The target is a bacterial ribosomal-protein-serine acetyltransferase, an enzyme that acetylates the amino terminus of a ribosomal protein. The site is the exposed edge of a beta sheet, with the helices and loops around it.

Target sequence: MSDCTSWLNSRSQMWSEGIEYDFVIFDTKDYAFLGGCAIDQINRKHNFANLGYWVRSSRAGQGIATAAVRLISRFGLETLGFTRLEIVAAVQNKASQRVAEKVGAIREGVHRNRHVVSDKIYDAVIFSLIPQDLQE

Our starting point is an 86-residue minibinder: MKFYFINGDNVFLSEDDRLRKLTSKEIQKEFKKGAKKMLKTVEDNAEEIVEESKKHFKNFKFSVEEFKESDREFIEKVKNGELDVD

In silico complex, binder last:
């Protein structure tokens, strides 16, 4: 099987099977690549999922992450029907925490050794969004 | 600022605080003149997209070459009108 065909089928299959909803984000004006986001680590029994996001460092500080997270969180809660989305941000990652705060996510606490990135272990702040938080 | 959120053939446009999924006809219309630009953007940034996706999405296990080829196939479908054969 072609690895290229396998990648394309895998992304479509994960979407259609509800395993993961991941996106690459582009500006509509010039097709500039901006970052990515996903609803993943889905718990179907308890109907909640993780919300992950990143923006290119060259595009940081422009409000892109906040705008994207507002869009994907509404999608996850309204369209996909999750009752809770979690944002997990290393305690050192103040930018991610600020995005979570700006979108109205509720800080629930710090979990020890919660986040592993590139083989490094971090304590992480847990934020949540629930459907009531979409009131605007 | 308006965004495309893209997962393979699933293309969403940001509208009024929501993501709206585009139909195949809308995708073809939206990208008819922009397909070359989209392909170039993906090619120029493929390594960054793959590396960052691996960090954030646990099931992502693709080489840069495979990712570029996948996106070429998508863009060719858009150019050729093959994305939705209702």
């Amino acid at each position: 099987m072609s690895d290229c065909t396998s990648w394309l089928n895998s992304r479509s299959q994960m979407w259609s099977e509800g395993i993961e909803y991941d996106f690459v984000i582009f500006d509509t004006k010039d097709y500039a690549f901006l970052g990515g986001c996903a609803i993943d680590q889905i718990n179907r029994k308890h109907n909640f999922a993780n919300l992950g996001y990143w923006v290119r460092s060259s595009r940081a500080g422009q409000g892109i992450a906040t705008a994207a997270v507002r869009l994907i969180s509404r999608f996850g809660l309204e369209t996909l029907g999750f009752t809770r989305l979690e944002i997990v941000a290393a305690v050192q990652n103040k930018a991610s925490q600020r995005v979570a705060e700006k979108v109205g996510a509720i800080r629930e606490g710090v979990h020890r050794n919660r986040h592993v990135v590139s083989d490094k272990i971090y304590d992480a702040v847990i934020f949540s969004l629930i459907p009531q938080d979409l009131q605007e | 600022m308006k965004f495309y959120f893209i997962n393979g053939d699933n293309v969403f446009l940001s509208e009024d605080d929501r993501l709206r999924k585009l139909t195949s006809k809308e995708i073809q219309k939206e990208f008819k003149k922009g397909a070359k630009k989209m392909l170039k953007t993906v090619e120029d940034n493929a390594e960054e997209i793959v590396e960052e996706s691996k960090k954030h999405f646990k099931n992502f296990k693709f080489s840069v070459e495979e990712f570029k080829e996948s996106d070429r196939e998508f863009i060719e479908k858009v150019k050729n009108g093959e994305l939705d054969v209702d």

Every structure and every shift in binding described here is computed, and none has been checked by experiment.

The binder's first strand pairs with the target's strand at V24 and F26. Binder strands cover the target helix bearing L71 and F75, while binder helices and a loop reach toward target Y31, W54 and W7. Swaps always name binder residues, and each step is compared with the current lead, the best design so far.

Hypothetically, would T41Y/I49K make this binder worse or better at binding the target?

Result: Neither, by prediction, so the starting design stays. Binder T41 touches target F26, A32 and F33 and hydrogen-bonds to the Y31 backbone, whereas tyrosine only rests on Y31 and A32. Lysine keeps isoleucine's contacts with target V24 and F33, plausibly through its long hydrocarbon stem.

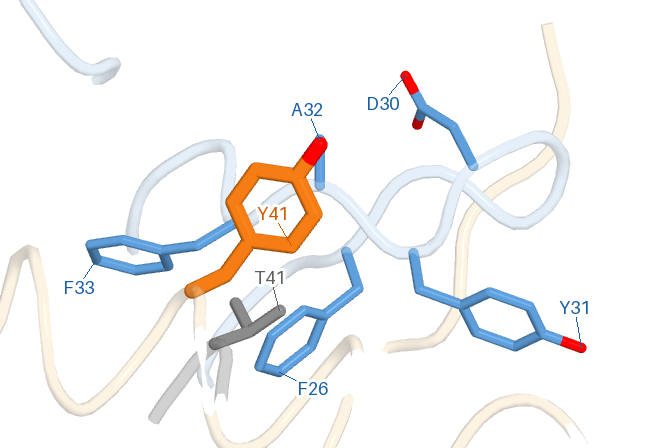
T41Y near target F26, Y31, A32 and F33, with the old side chain gray, the new one orange and target residues blue. The close-ups each come from a single predicted structure, whose polar contacts are dashed; the text goes by what most predictions agree on, which may be fewer bonds.

Would the M38I variant be a stronger or a weaker candidate?

Result: Neither; it is computed to be equivalent and is set aside. Methionine reaches target F26 and Y31, the shorter isoleucine only Y31. That reach to F26 appears dispensable.

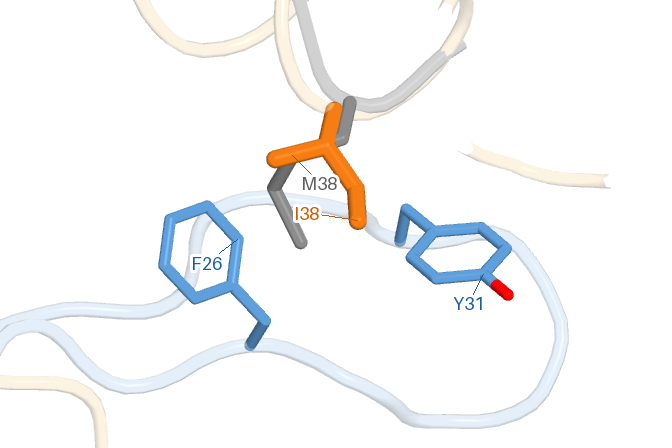
M38I beside target F26 and Y31.

How would F57L/F62M change engagement with the target?

Result: Predicted engagement is unchanged, and we keep neither swap. L57 loses target G36 but holds C37, A38 and W54, while M62 takes over the contact with target W7. Nonaromatic hydrophobic side chains seem adequate in this binder loop.

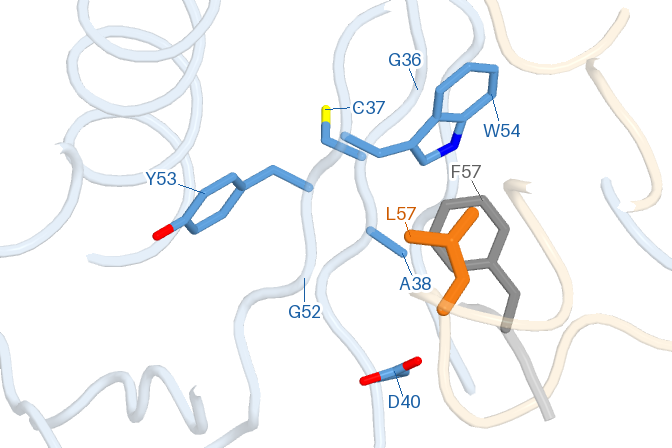
F57L with target G36, C37, A38 and W54.

We are choosing designs to keep, so should we expect N10R/S53A to bind worse than the current lead?

Result: No, it is predicted to bind better and becomes the lead. On the binder's second strand, N10 simply lies against target W15. Arginine keeps that contact and extends to hydrogen-bond with target S12 and S16. Position 53, in the first helix, only grazes target W54 either way. The new bonds are a tempting explanation, but the swaps arrive together, so neither earns sole credit.

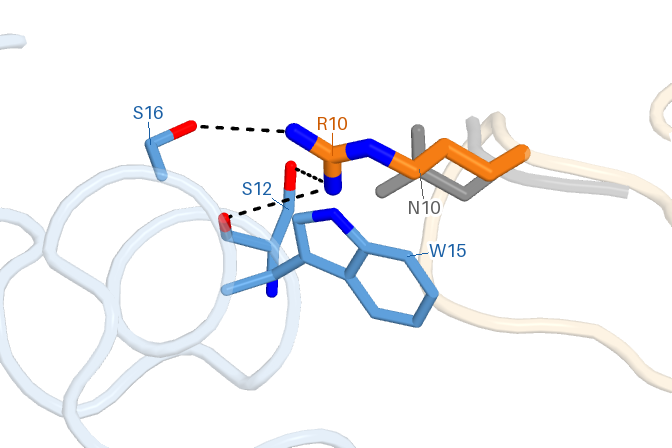
N10R near target S12, W15 and S16.

Is Y4F/D71F predicted to be a poorer binder than the current lead?

Result: No, a better one in the model, and both swaps carry forward. F4 retains tyrosine's backbone pairing with target F26 and its contacts with F26, T28 and Y31. In the binder's second helix, D71 has no lasting partner, but F71 settles against target L8, V24 and F26. Covering this greasy patch with a ring probably helps, though that swap is not tested alone.

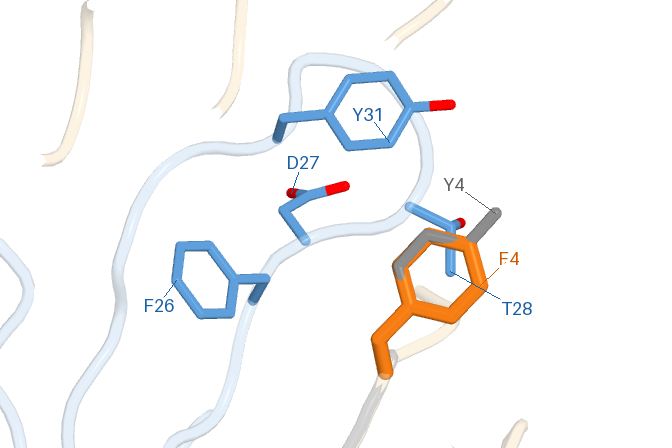
Y4F with target F26, T28 and Y31.

Suppose we make A53V: would predicted binding get worse or better?

Result: Worse, so alanine stays. Where alanine brushes target W54, valine meets target W7. Along the same binder helix, M38 loses target F26, and T41 loses target A32 and F33. The branched side chain may shift the helix, costing more than the contacts gained.

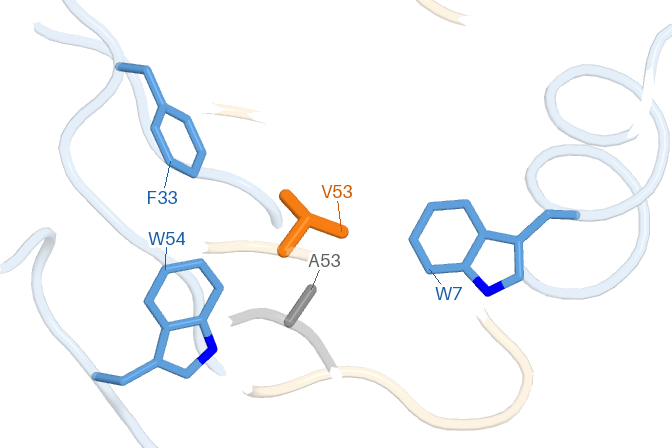
A53V among target W7, F33 and W54.

Would F5Y/L19D make a stronger or a weaker candidate?

Result: Far weaker, the prediction says, and we discard it. Y5 keeps phenylalanine's contacts with target F23, I25, C37, A68 and L71, and adds I72. On the binder's third strand, L19 covers target L71 and F75, but aspartate finds no stable partner. Binder F3 and S14 also lose target L71, and binder F12 loses F75. A charge on this hydrophobic face is a likely culprit, although burying tyrosine's hydroxyl could cost something too.

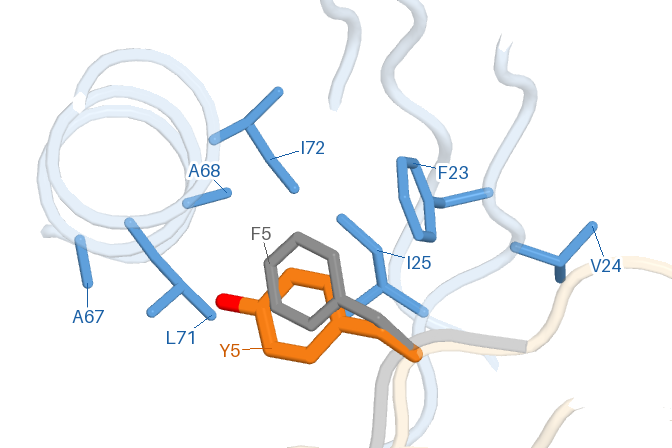
F5Y with target F23, I25, A68, L71 and I72.

What would N7D/F62Q do to engagement with the target?

Result: It leaves modelled engagement as it is, and the lead stands. D7 trades asparagine's hydrogen bond to the target R11 backbone for a salt bridge with that residue, and hydrogen-bonds to target W15. Meanwhile binder R10 loses its bonds to target S12 and S16, and Q62 keeps target W7 but not S6. The gains and losses may cancel.

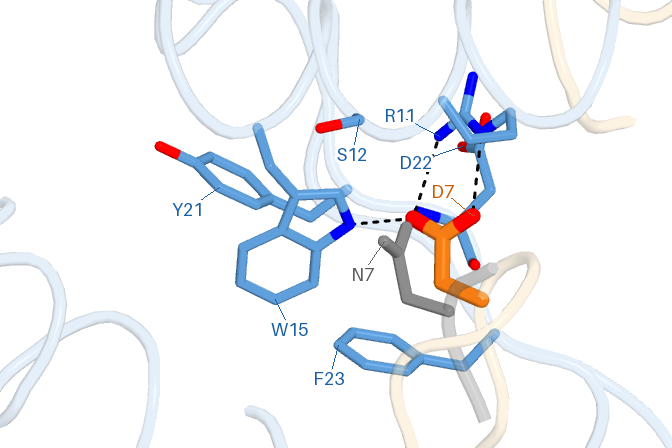
N7D near target R11, W15, D22 and F23.

Should we expect F4V/R18H to bind worse than the current lead?

Result: No, it is predicted to bind about the same, and is not kept. V4 gives up the ring's packing against target F26 and Y31, but retains T28 and the backbone pairing, which may matter more. H18 removes both a repulsion with target R74 and a salt bridge to target E78, perhaps an even trade.

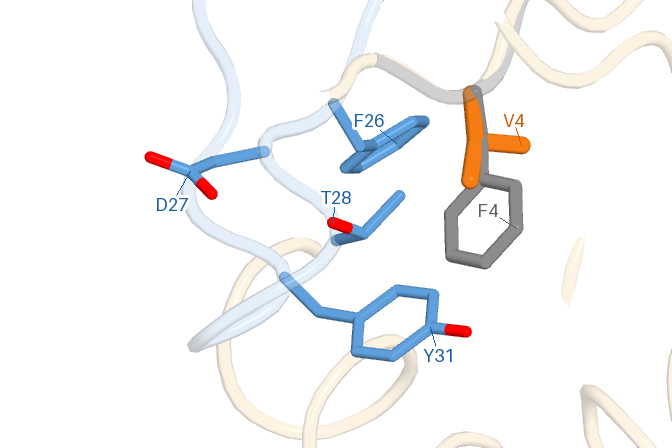
F4V beside target F26, T28 and Y31.

Is R10K/F60Y a poorer binder in the model?

Result: No, it is computed to be equivalent, so we leave it. Lysine stays on target W15 without arginine's hydrogen bonds to S12 and S16, and either ring at 60 contacts target W7. This casts doubt on those hydrogen bonds as the source of the earlier gain.

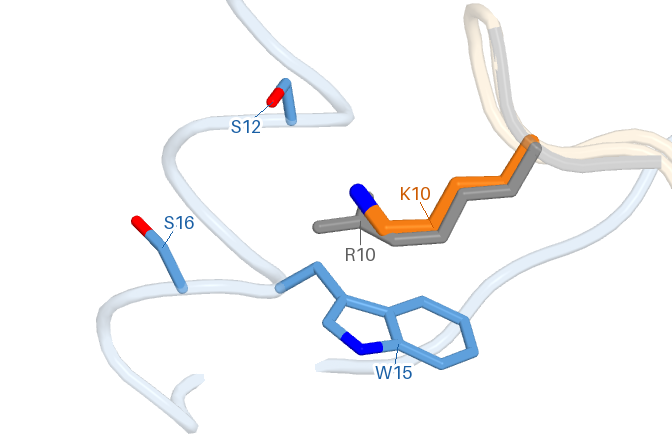
R10K with target S12, W15 and S16.

Hypothetically, would N45D/A53S make binding worse or better?

Result: Neither, as predicted, and the lead holds. D45 turns asparagine's hydrogen bond with target R56 into a salt bridge, which may add little where water competes. Serine, like alanine, only skims target W54, so either small residue seems acceptable.

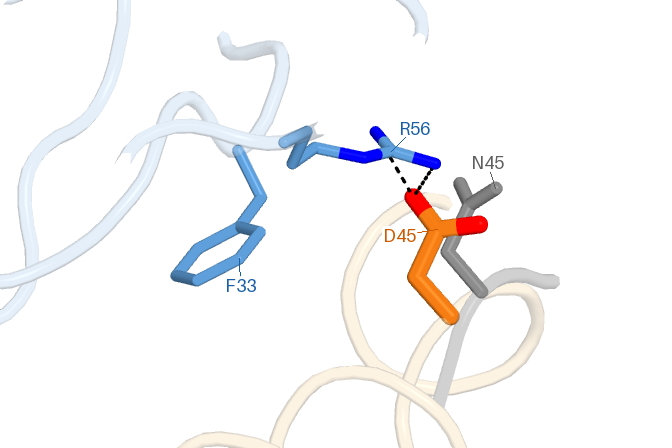
N45D near target F33 and R56.

Would F12V/S70L be a stronger candidate or a weaker one?

Result: Much weaker by prediction, so both swaps are dropped. Binder F12 spans target W15, F23 and F75, whereas valine scarcely reaches the first two and misses F75. Binder S70 hydrogen-bonds to the backbone of target T5 and L8; leucine's side chain cannot, and lies against target C4 and W7 instead. Either an emptied aromatic pocket or the lost bonds could explain the fall.

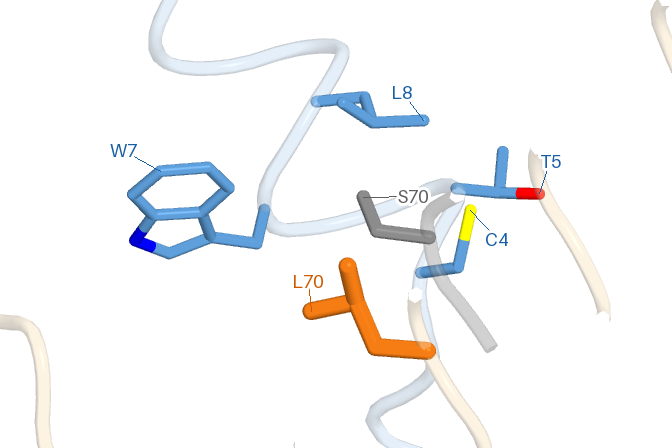
S70L with target C4, T5, W7 and L8.

How would F4Y/M38R alter engagement?

Result: It weakens predicted engagement and is not kept. Y4 makes the same contacts as phenylalanine. R38 keeps target Y31 but loses F26, binder V42 also loses F26, and binder T41 loses target A32 and F33. Since isoleucine at 38 loses F26 harmlessly, arginine's charge or bulk may be unsettling the helix, though the restored hydroxyl at 4 could contribute.

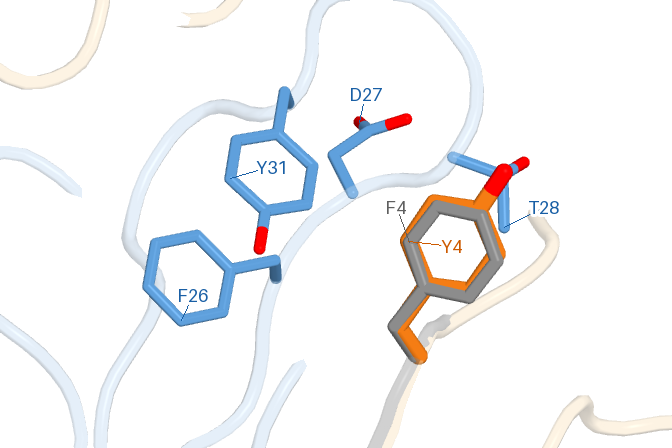
F4Y beside target F26, T28 and Y31.

Would we expect F3M/G34A to bind worse than the current lead?

Result: No, the prediction is about the same, and the lead is unchanged. M3 keeps target I25, L34 and A67 while losing I64 and L71. Alanine's methyl turns glycine's glancing contact with target Y31 into packing, which might compensate.

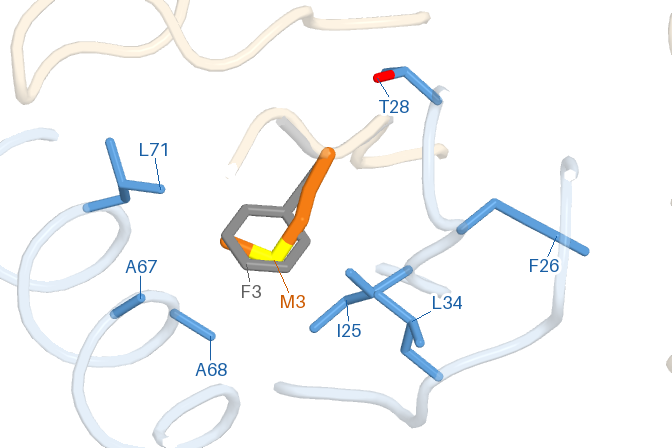
F3M among target I25, L34, A67 and L71.

Does the model make F5V/R10M a poorer binder?

Result: No, an equivalent one, which we pass over. Of phenylalanine's broad pocket, V5 retains only target F23. M10 stays on target W15 but loses the bonds to S12 and S16. The contacts do not explain why so much can go without penalty.

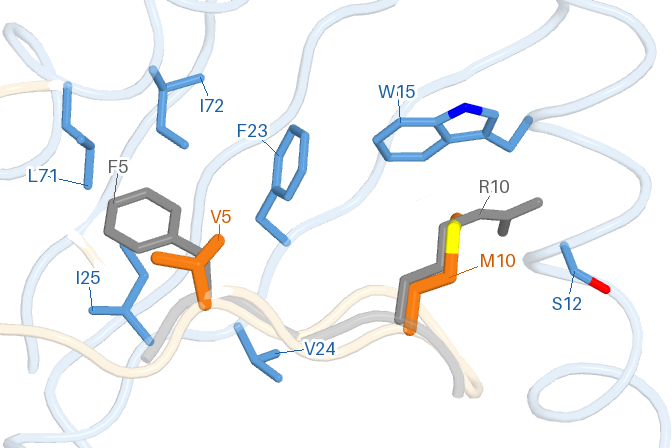
F5V and R10M near target S12, W15, F23, I25 and L71.

Suppose we make F62V: would predicted binding be worse or better?

Result: Better, and it becomes the lead. Valine keeps target W7 and gives up S6. Binder F57 leaves target W7 and gains G52, while binder E52 forms hydrogen bonds with target S57. A compact side chain may let the loop and adjoining helix settle differently. Merely removing the ring seems insufficient, since methionine and glutamine here, each paired with another swap, bring no gain.

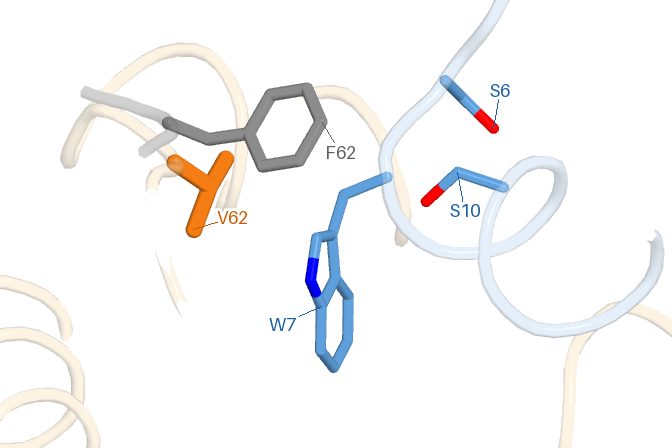
F62V with target S6 and W7.

Would T41D/E51R be a stronger or a weaker candidate?

Result: Neither; it is predicted to be equivalent and is not adopted. D41 keeps threonine's contact with target A32, adding a hydrogen bond to the F33 backbone and a salt bridge to R56. Position 51 has no lasting target contact with either charge. The cost of stripping water from aspartate may offset its new bonds.

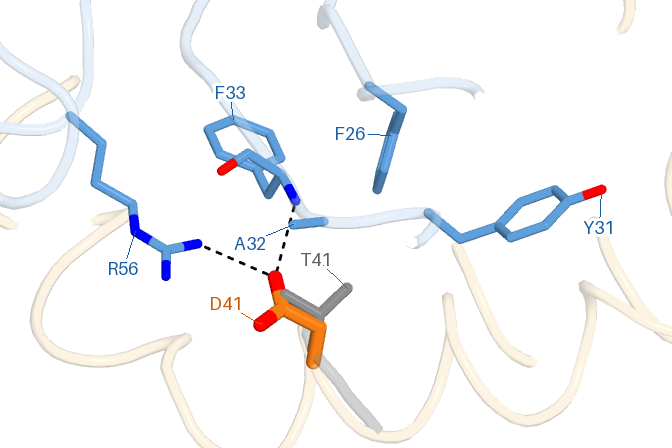
T41D near target A32, F33 and R56.

The best design overall carries Y4F/N10R/S53A/F62V/D71F. It is predicted to bind far better than the start, with a confidently modelled interface.

Final sequence: MKFFFINGDRVFLSEDDRLRKLTSKEIQKEFKKGAKKMLKTVEDNAEEIVEEAKKHFKNFKVSVEEFKESFREFIEKVKNGELDVD

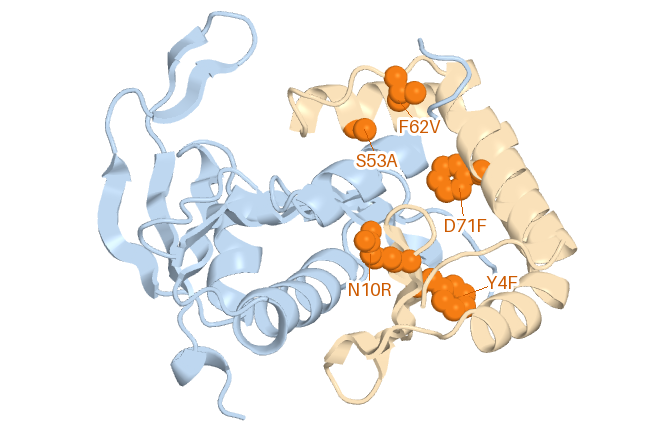
The final complex, with the target pale blue, the binder pale orange and side chains that differ from the start as orange spheres.

So what does this target want? The predictions favor a binder strand whose backbone, at positions 2, 4 and 6, pairs with target T28, F26 and V24, with hydrophobic side chains at 3, 4 and 5 that need not all be aromatic. They favor keeping F12 in the pocket formed by target W15, F23 and F75, L19 on target L71 and F75, and S70 against the backbone near target L8, though each is tested only in a pair. They also favor phenylalanine at 71 over target L8, V24 and F26, valine at 62 beside target W7, a small residue at 53, and a long side chain at 10 along target W15.

Added salt bridges bring no predicted gain in the combinations tried. Avoid valine at 53, and be wary of the pairs predicted to weaken binding: a hydroxyl at 5 with a charge at 19, a small residue at 12 with leucine at 70, and tyrosine at 4 with arginine at 38.